How does a small protein hold on to a site that combines an exposed strand edge, an aromatic patch, a glycine-rich loop and a charged helix? Each calls for different chemistry, and one fold has to supply it all. Our target is a bacteriophage SP-beta YorD domain-containing protein from Enterococcus, and our binder is a 94-residue minibinder.

The target: MEIWVSVDKNGFLDGYSLNEQPDQIKVEVEKIPADFTNWKLEGSKLVHDPENAPIVEGGLTETELLREENEKLKKELEVTKEDLANTQLGLAEVYEIVLGGEI

The starting design: SPVPYISRKALKEASNKIIDLLLDKEDYIVEELGLSDEQIEKARKILRKIAQGKELTEEEMKELLYVLEITAGLSPELQYHFDVVMDNVRNFLQ

Here is the predicted structure of the unmutated complex.
């Protein structure tokens, strides 16, 4: 099947269309690549090259960052609660040793 | 109708906007639309991979498409963004 692609300065795909476009390059493909940014145009053919594809730096959204921080804080709270419980058990044991021996 | 041009920039923007919608509406989606928190979290991770241009498995694409088909009507202002991501996944799975 035929698709129309646009490429970046290094020849990697940065967009595609299923219909003819004036500023795009026509290529023949067996299947439309869903990860199309991992493909580059060499001559008239698409070559799969994910290891050399541009790394799209994308920070997490503000919502994602807040969710990650909340999960981190929940885990820290669980550890702190467990440490407190262990400390309380240890204190109670010491208390029994010191006071239980008087009776 | 199908999105006529699908770009890396459009996929990144759409994936980020859909991530925020899913997280903002998570309680409603779970309680009213019958998805699980695990399905929403998996969809978020897959959308993050799309925004980063990472390779997806066919299973990941099917799992994402299922969630998106159920949630696409939640925000009319994001219809284009849903169309971009869903069309891209559907184009591969054909």
């Amino acid at each position: 099947m035929e698709i129309w692609v646009s490429v970046d300065k290094n020849g990697f795909l940065d967009g595609y269309s299923l219909n003819e476009q004036p500023d795009q390059i026509k290529v023949e493909v067996e299947k439309i690549p869903a990860d199309f940014t991992n493909w580059k145009l060499e001559g008239s053919k698409l070559v799969h090259d994910p290891e050399n594809a541009p790394i799209v730096e994308g920070g997490l959204t503000e919502t994602e960052l807040l969710r990650e921080e909340n999960e981190k804080l929940k885990k820290e709270l669980e550890v702190t609660k467990e440490d407190l419980a262990n400390t309380q058990l240890g204190l109670a044991e010491v208390y029994e040793i010191v006071l239980g021996g008087e009776i | 109708s199908p999105v006529p041009y699908i770009s890396r920039k459009a996929l990144k923007e759409a994936s980020n906007k859909i991530i925020d919608l899913l997280l903002d509406k998570e309680d409603y989606i779970v309680e009213e639309l019958g998805l699980s928190d695990e399905q929403i979290e998996k969809a978020r991770k897959i959308l993050r991979k799309i925004a980063q241009g990472k390779e997806l498995t066919e299973e990941e694409m099917k799992e994402l498409l299922y969630v998106l088909e159920i949630t696409a009507g939640l925000s009319p202002e994001l219809q284009y963004h849903f169309d971009v991501v869903m069309d891209n996944v559907r184009n591969f799975l054909q």

All structures and binding outcomes here are computational estimates, and none has been measured. Each round makes replacements in the working design, the best binder so far.

We begin with S7N/L11I/E55K/L93M. Binder S7 grazes the target's strand, L11 rests on target F36, loop residue E55 sits near the like-charged target D35, and L93 has no lasting contact. It would seem that these replacements leave predicted affinity far lower, so we keep the starting design. No reliable pose emerges, and we cannot tell which change is responsible.

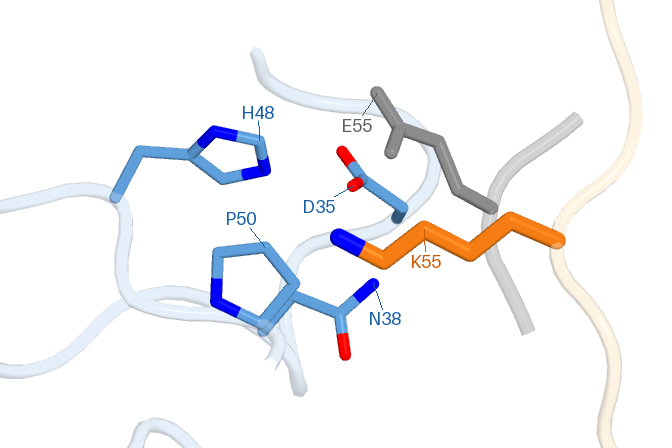
E55K is laid onto the earlier pose near target D35, with the old side chain gray, the new one orange and target residues blue. Only one of the repeated predictions is pictured each time, with dashes for its possible hydrogen bonds; the discussion ignores those that don't recur across predictions.

Round two is P4N/R8Q/N88F. Binder P4 and R8 hydrogen-bond through their backbones to target S17 and D14, and R8 also touches target T37. N88, in the fourth helix, hydrogen-bonds to target Y16 and the A34 backbone. The predicted call is enhanced binding, and this becomes the working design. N4 and Q8 keep the backbone bonds, Q8 adds contact with target F36 and V56, and F88 lies against target A34 and F36. Covering nonpolar surface probably outweighs the lost hydrogen bonds, though no single replacement can claim the gain.

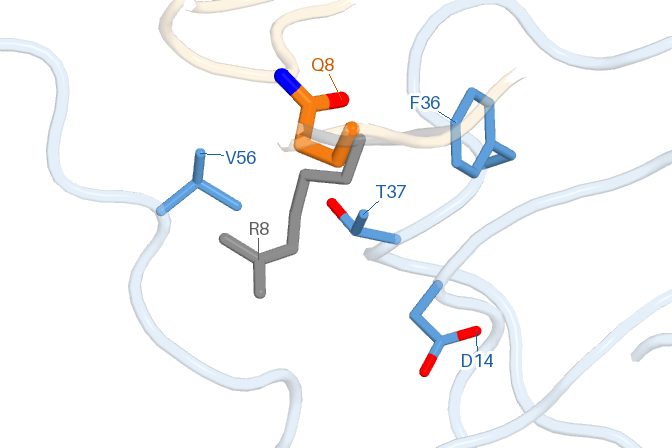
R8Q is shown with target D14, F36, T37 and V56.

Next comes I6R/I19T/R48P/E55I. Binder I6 pairs with target Y16, I19 touches target E64, R48 engages both E64 and the target's glycine loop, and E55 adjoins target D35. Next to the working design, this variant is predicted to bind far worse, and we drop it. It has no dependable pose. Proline may disrupt the second helix, but it is only one suspect.

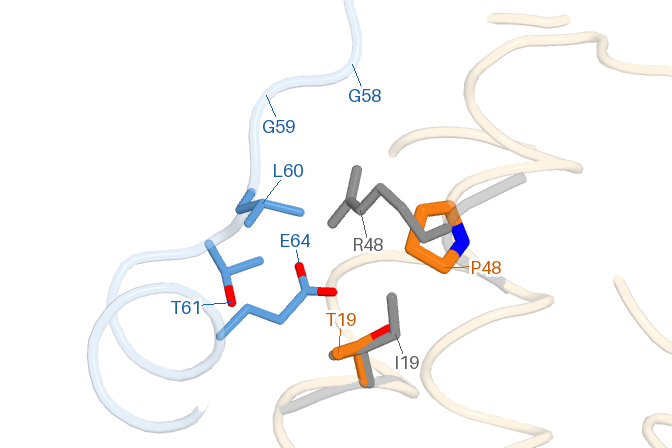
R48P and I19T are laid onto the earlier pose near target G58, G59, L60, T61 and E64.

Round four is R48E alone. The arginine forms a salt bridge with target E64, leans on L60 and hydrogen-bonds to the backbones of target G58 and G59. As for binding, it is modelled as far looser, so arginine stays. The glutamate retains only the L60 contact, and binder N16, I19 and D20 lose interactions too. Repulsion from target E64 plausibly unsettles this whole region.

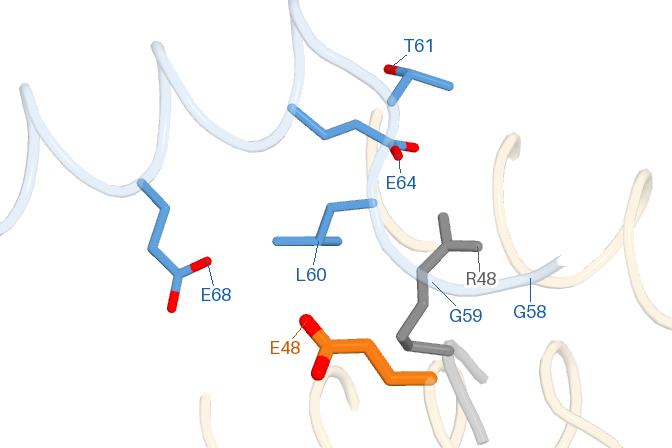
R48E is shown with target G58, G59, L60 and E64.

R48H replaces that same arginine between the target's loop and E64. The sequence containing it is predicted to bind more loosely and is set aside. Histidine touches target L60 and hydrogen-bonds to E64, but makes no salt bridge. The ordering suggests that charge matters: positive arginine leads, mostly neutral histidine follows, and negative glutamate trails.

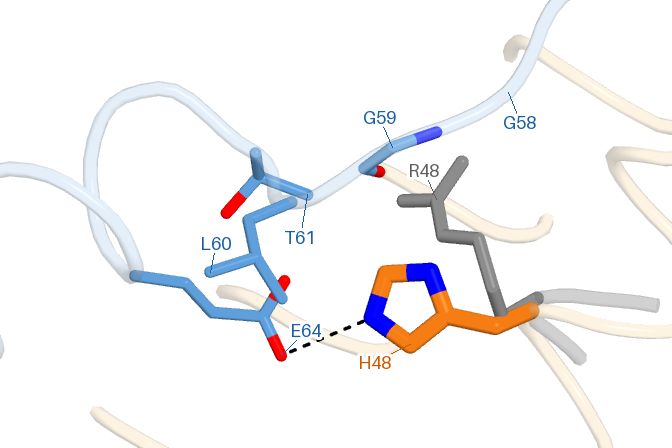
R48H is shown with target G58, G59, L60 and E64.

Round six brings E26V/E41H/E55R. Binder E26 and E41, on the first two helices, both pair with target R67, while E55 lies beside target D35. Under these replacements the interface is expected to weaken, and we do not keep them. R55 gains a salt bridge to D35, but V26 and H41 lose touch with the target. The new pair apparently cannot make up for abandoning R67.

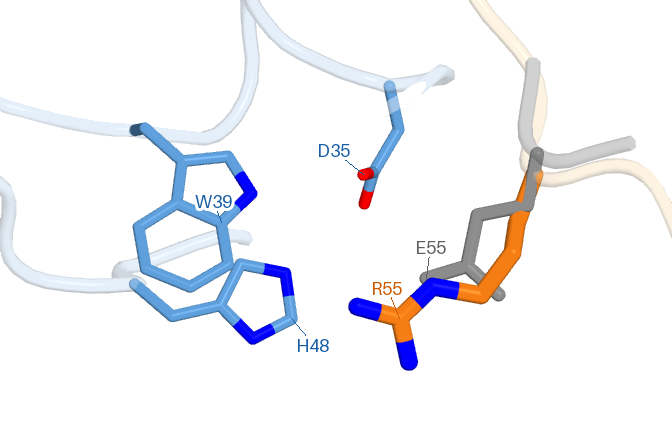
E55R is shown with target D35, W39 and H48.

Now take N4E/Q8F/R44M/Q52M. Binder N4 bonds to target S17, Q8 covers target F36, T37 and V56, R44 pairs with target E64 and E68, and Q52 bonds to the target's G58 backbone. Computed affinity would seem to stay about where it was, so the working design stands. E4 adds a hydrogen bond to target Q21, F8 keeps glutamine's contacts, M44 loses the salt bridges, and M52 simply rests on G58. Gains and losses may cancel, or each may matter little.

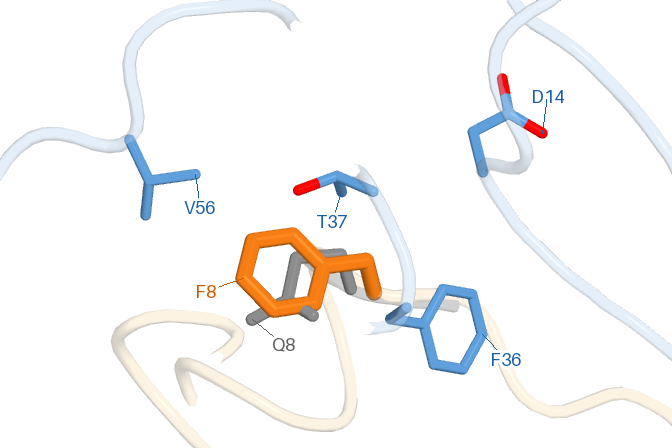
Q8F is shown with target D14, F36, T37 and V56.

Round eight is R44K/A51N/Q52N/F88L. Binder R44 pairs with the target's glutamates, A51 grazes target V56 and E57, Q52 bonds to target G58, and F88 covers target A34 and F36. The predicted call is reduced binding, and nothing carries forward. N51 and N52 both reach G58, but K44 disengages and L88 keeps only F36. Shorter reach at 44 and 88 may contribute, as may the lost pairing of binder E26 with target R67.

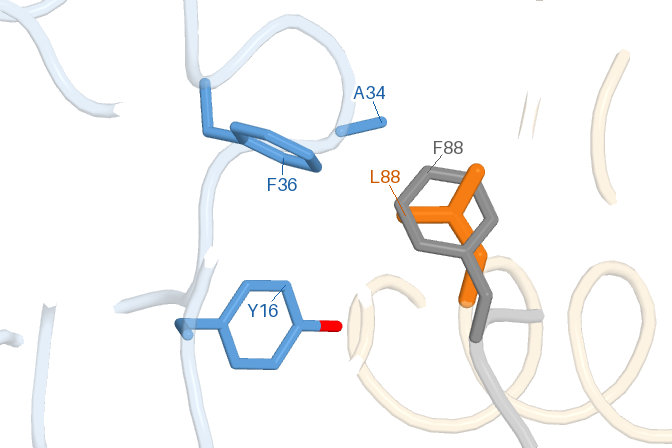
F88L is shown with target Y16, A34 and F36.

F88Y adds just a hydroxyl to the ring lying on target A34 and F36. Compared with the working design, the variant is predicted to bind worse, so phenylalanine stays. Tyrosine still meets F36 and hydrogen-bonds to the A34 backbone, as the original asparagine did. A polar group here probably costs more to strip of water than its bond repays.

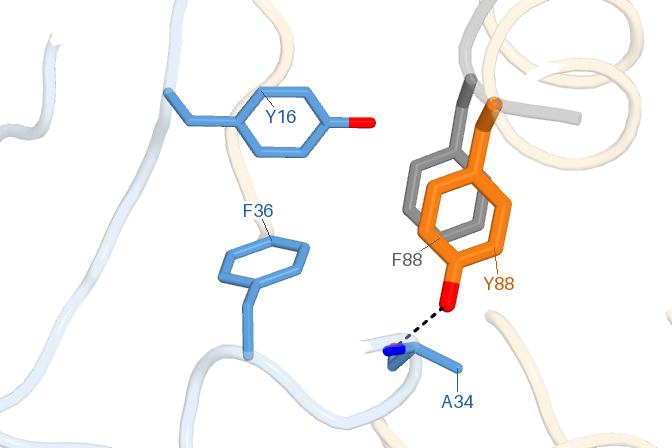
F88Y is shown with target Y16, A34 and F36.

Round ten, E58R, reverses a third-helix charge that pairs with target K31. On this binder, the replacement gives much looser predicted binding and is discarded. R58 finds no stable partner, and binder R48 loses its bonds to the glycine loop. The likely cause is that attraction to the lysine has turned into repulsion.

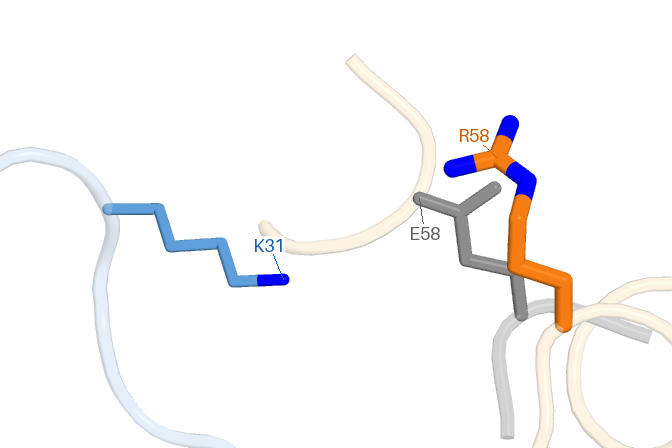
E58R is shown with target K31.

Consider R44H/N91R/F92A. Binder R44 pairs with target E64 and E68, while in the fourth helix N91 hydrogen-bonds to target Y16 and F92 touches target A34. The sequence containing these replacements binds about as tightly in the prediction, and we keep the working design. H44 hydrogen-bonds to E64, R91 lies along target Y16 and L18, and A92 still reaches A34. Each position keeps a partner, which may explain the tolerance.

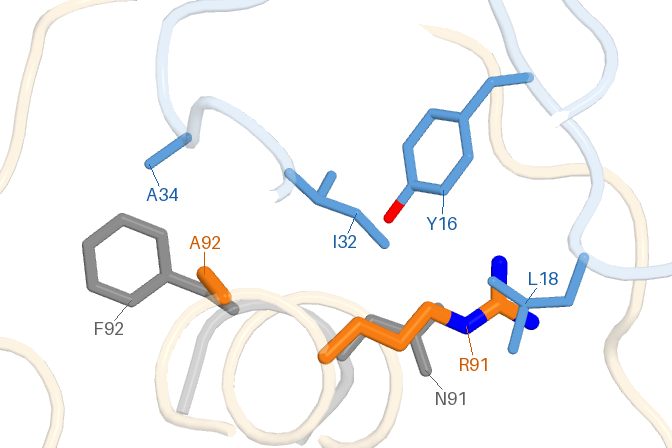
N91R and F92A are shown with target Y16, L18, I32 and A34.

Round twelve is Y5K/D20F/G53D. Binder Y5 hydrogen-bonds to target S6 and nestles against G15, Y16 and Q24. Binder D20 bonds to target T61, and loop residue G53 skims target D35 and its neighbors. Under these replacements the modelled interface becomes far weaker, and we leave them behind. Without a trustworthy pose, losing the tyrosine ring, losing the threonine bond and placing an acid near D35 all remain possible causes.

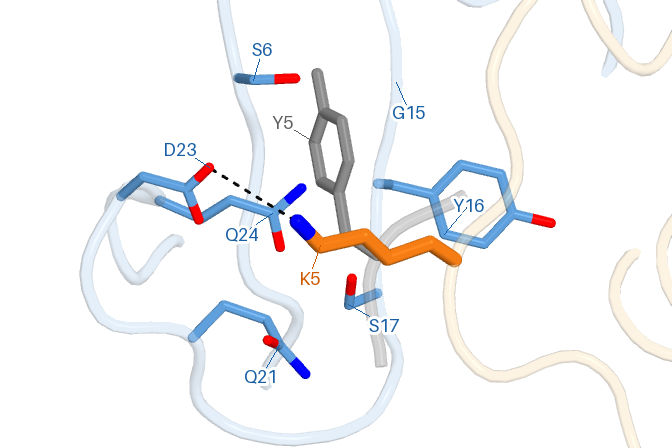
Y5K is laid onto the earlier pose near target S6, G15, Y16 and Q24.

Then comes L11W/E41F/Q52E/F92Q, at positions that contact target F36, R67, G58 and A34, respectively. It would seem that predicted affinity ends up much lower, so the working design is unchanged. The variant cannot be placed with confidence. Tryptophan might crowd F36, but we have no contacts to confirm that.

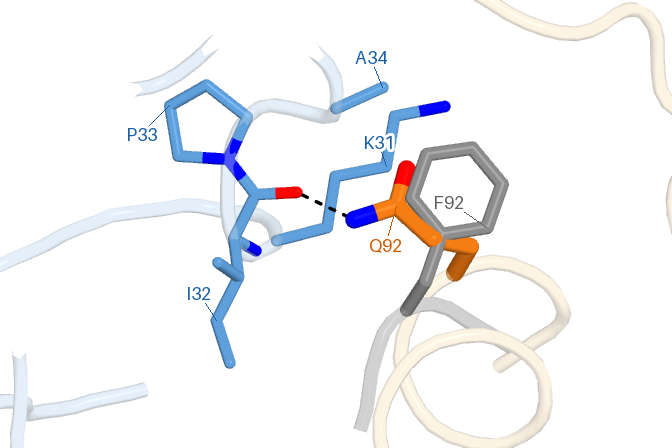
F92Q is laid onto the earlier pose near target K31, I32, P33 and A34.

Round fourteen is S7A/R44P/E55L. Binder S7 grazes the target's strand, R44 pairs with its glutamates, and E55 adjoins its D35. Here the prediction is reduced binding, and we pass on the variant. A7 behaves like serine, L55 touches D35 without repulsion, and P44 loses contact. Since methionine at 44 also gave up the salt bridges in a neutral round, helix strain from proline is a reasonable suspicion, alongside the lost pairing of binder E58 with target K31.

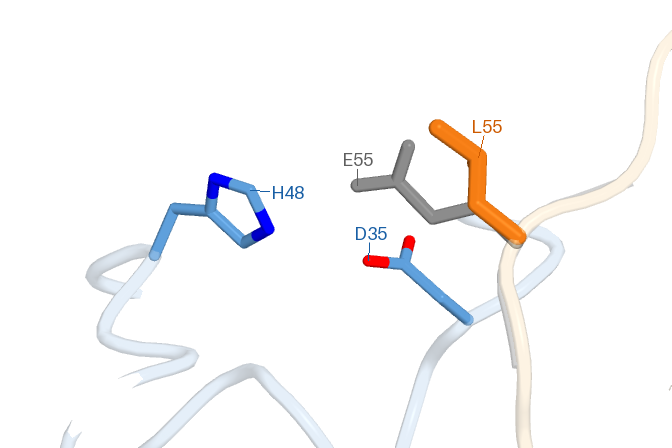
E55L is shown with target D35 and H48.

Now try I19L/E26Y/R44S/F88L. Binder I19 and R44 meet target E64, E26 pairs with target R67, and F88 covers target A34 and F36. Beside the working design, this variant is computed to bind far worse, and it is dropped. L19 and S44 disengage, Y26 only brushes target K75, and L88 hardly reaches the aromatic patch. Loosening two separate regions together probably accounts for the size of the loss.

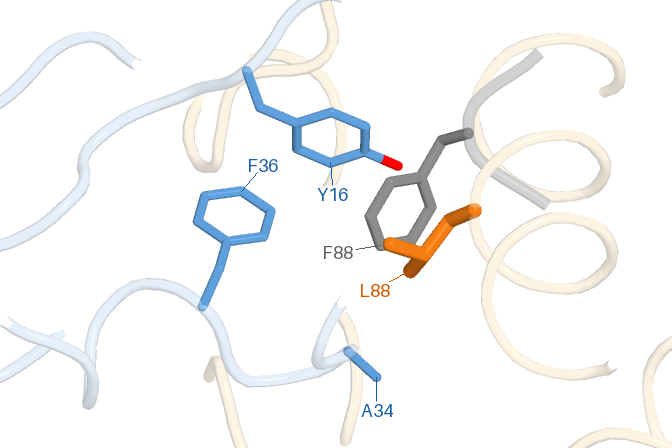
F88L is shown with target Y16, A34 and F36.

Round sixteen, Q94M, changes the binder's C-terminal residue, which only grazes target M1. As for binding, it is predicted to be tighter, and M94 joins the working design. Methionine lightly touches target M1 and L18. A nonpolar side chain may suit those neighbors, but such faint contacts do not fully explain the gain.

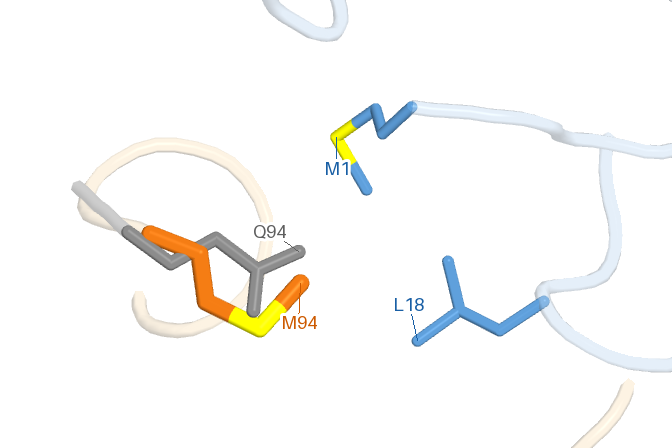
Q94M is shown with target M1 and L18.

On that background we make Q52M/E58D/A72P/D87S. Binder Q52 bonds to the target's G58 backbone, E58 now only brushes target K31, and A72 and D87 have no lasting target contact. The sequence containing these replacements is predicted to bind more tightly and becomes the working design. D58 forms a salt bridge with K31, M52 rests on G58, and P72 and S87 remain out of contact. Binder N4 also shifts its hydrogen bonding from target S17 to L18 and N19. The restored charge pair is a plausible contributor, though it is not tested alone.

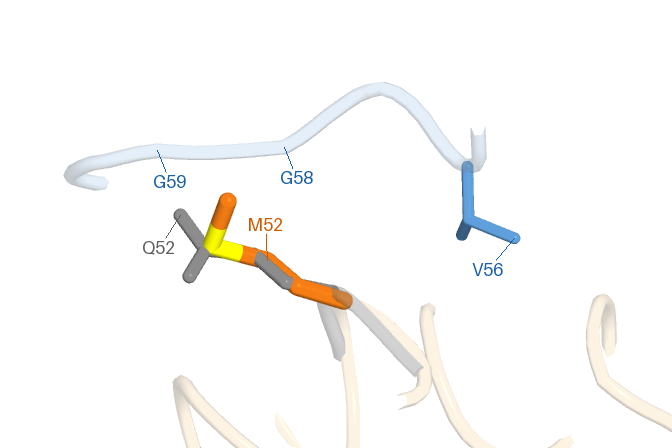
Q52M is shown with target V56, G58 and G59.

Round eighteen is K54V, at a loop position that skims target A34 and D35. Under this replacement the modelled interface is neither clearly stronger nor weaker, so lysine stays. Valine skims the same residues, suggesting that this side chain contributes little.

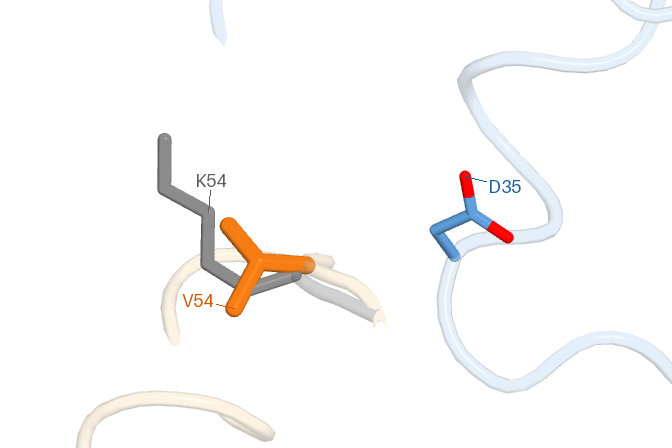
K54V is shown with target D35.

The best design overall is therefore that of round seventeen, carrying P4N/R8Q/Q52M/E58D/A72P/D87S/N88F/Q94M. It is predicted to bind far better than the start, with a confidently modelled interface.

Its sequence: SPVNYISQKALKEASNKIIDLLLDKEDYIVEELGLSDEQIEKARKILRKIAMGKELTDEEMKELLYVLEITPGLSPELQYHFDVVMSFVRNFLM

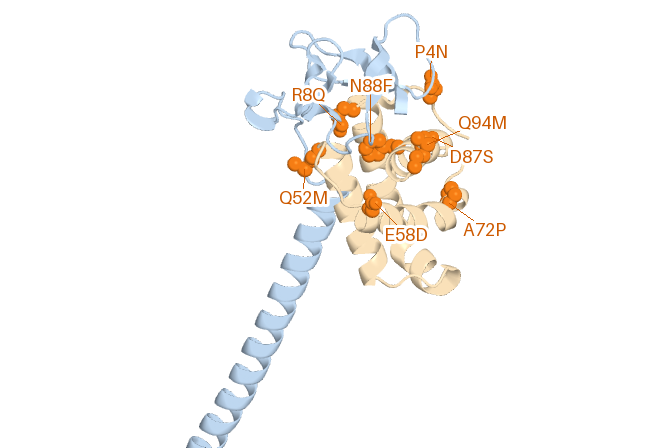
The final complex is shown with the target pale blue, the binder pale orange and side chains that differ from the start as orange spheres.

So what does this target want? At its strand edge, the predictions favor designs that keep binder positions 6 and 8 paired with the backbones of target Y16 and D14, with Y5 alongside. At the patch formed by target Y16, A34 and F36, they favor a plain aromatic ring at binder 88, with L11 nearby. Phenylalanine beats tyrosine directly, while the evidence against leucine and asparagine comes from combined replacements. Methionine is preferred to glutamine at 94, beside target M1 and L18.

The clearest preferences concern charge: arginine at binder 48 facing target E64, and an acid at binder 58 facing target K31. Less directly, the predictions favor keeping binder I19, D20 and E26 against target E64, T61 and R67. Positions 44, 54, 91 and 92 appear to allow some variation. They disfavor reversing the charge at 48 or 58 and, more tentatively, putting proline in the second helix. And although binder E55 beside target D35 looks like an obvious thing to repair, every combination that replaces it is predicted to bind worse, so the benefit of doing so remains unproven.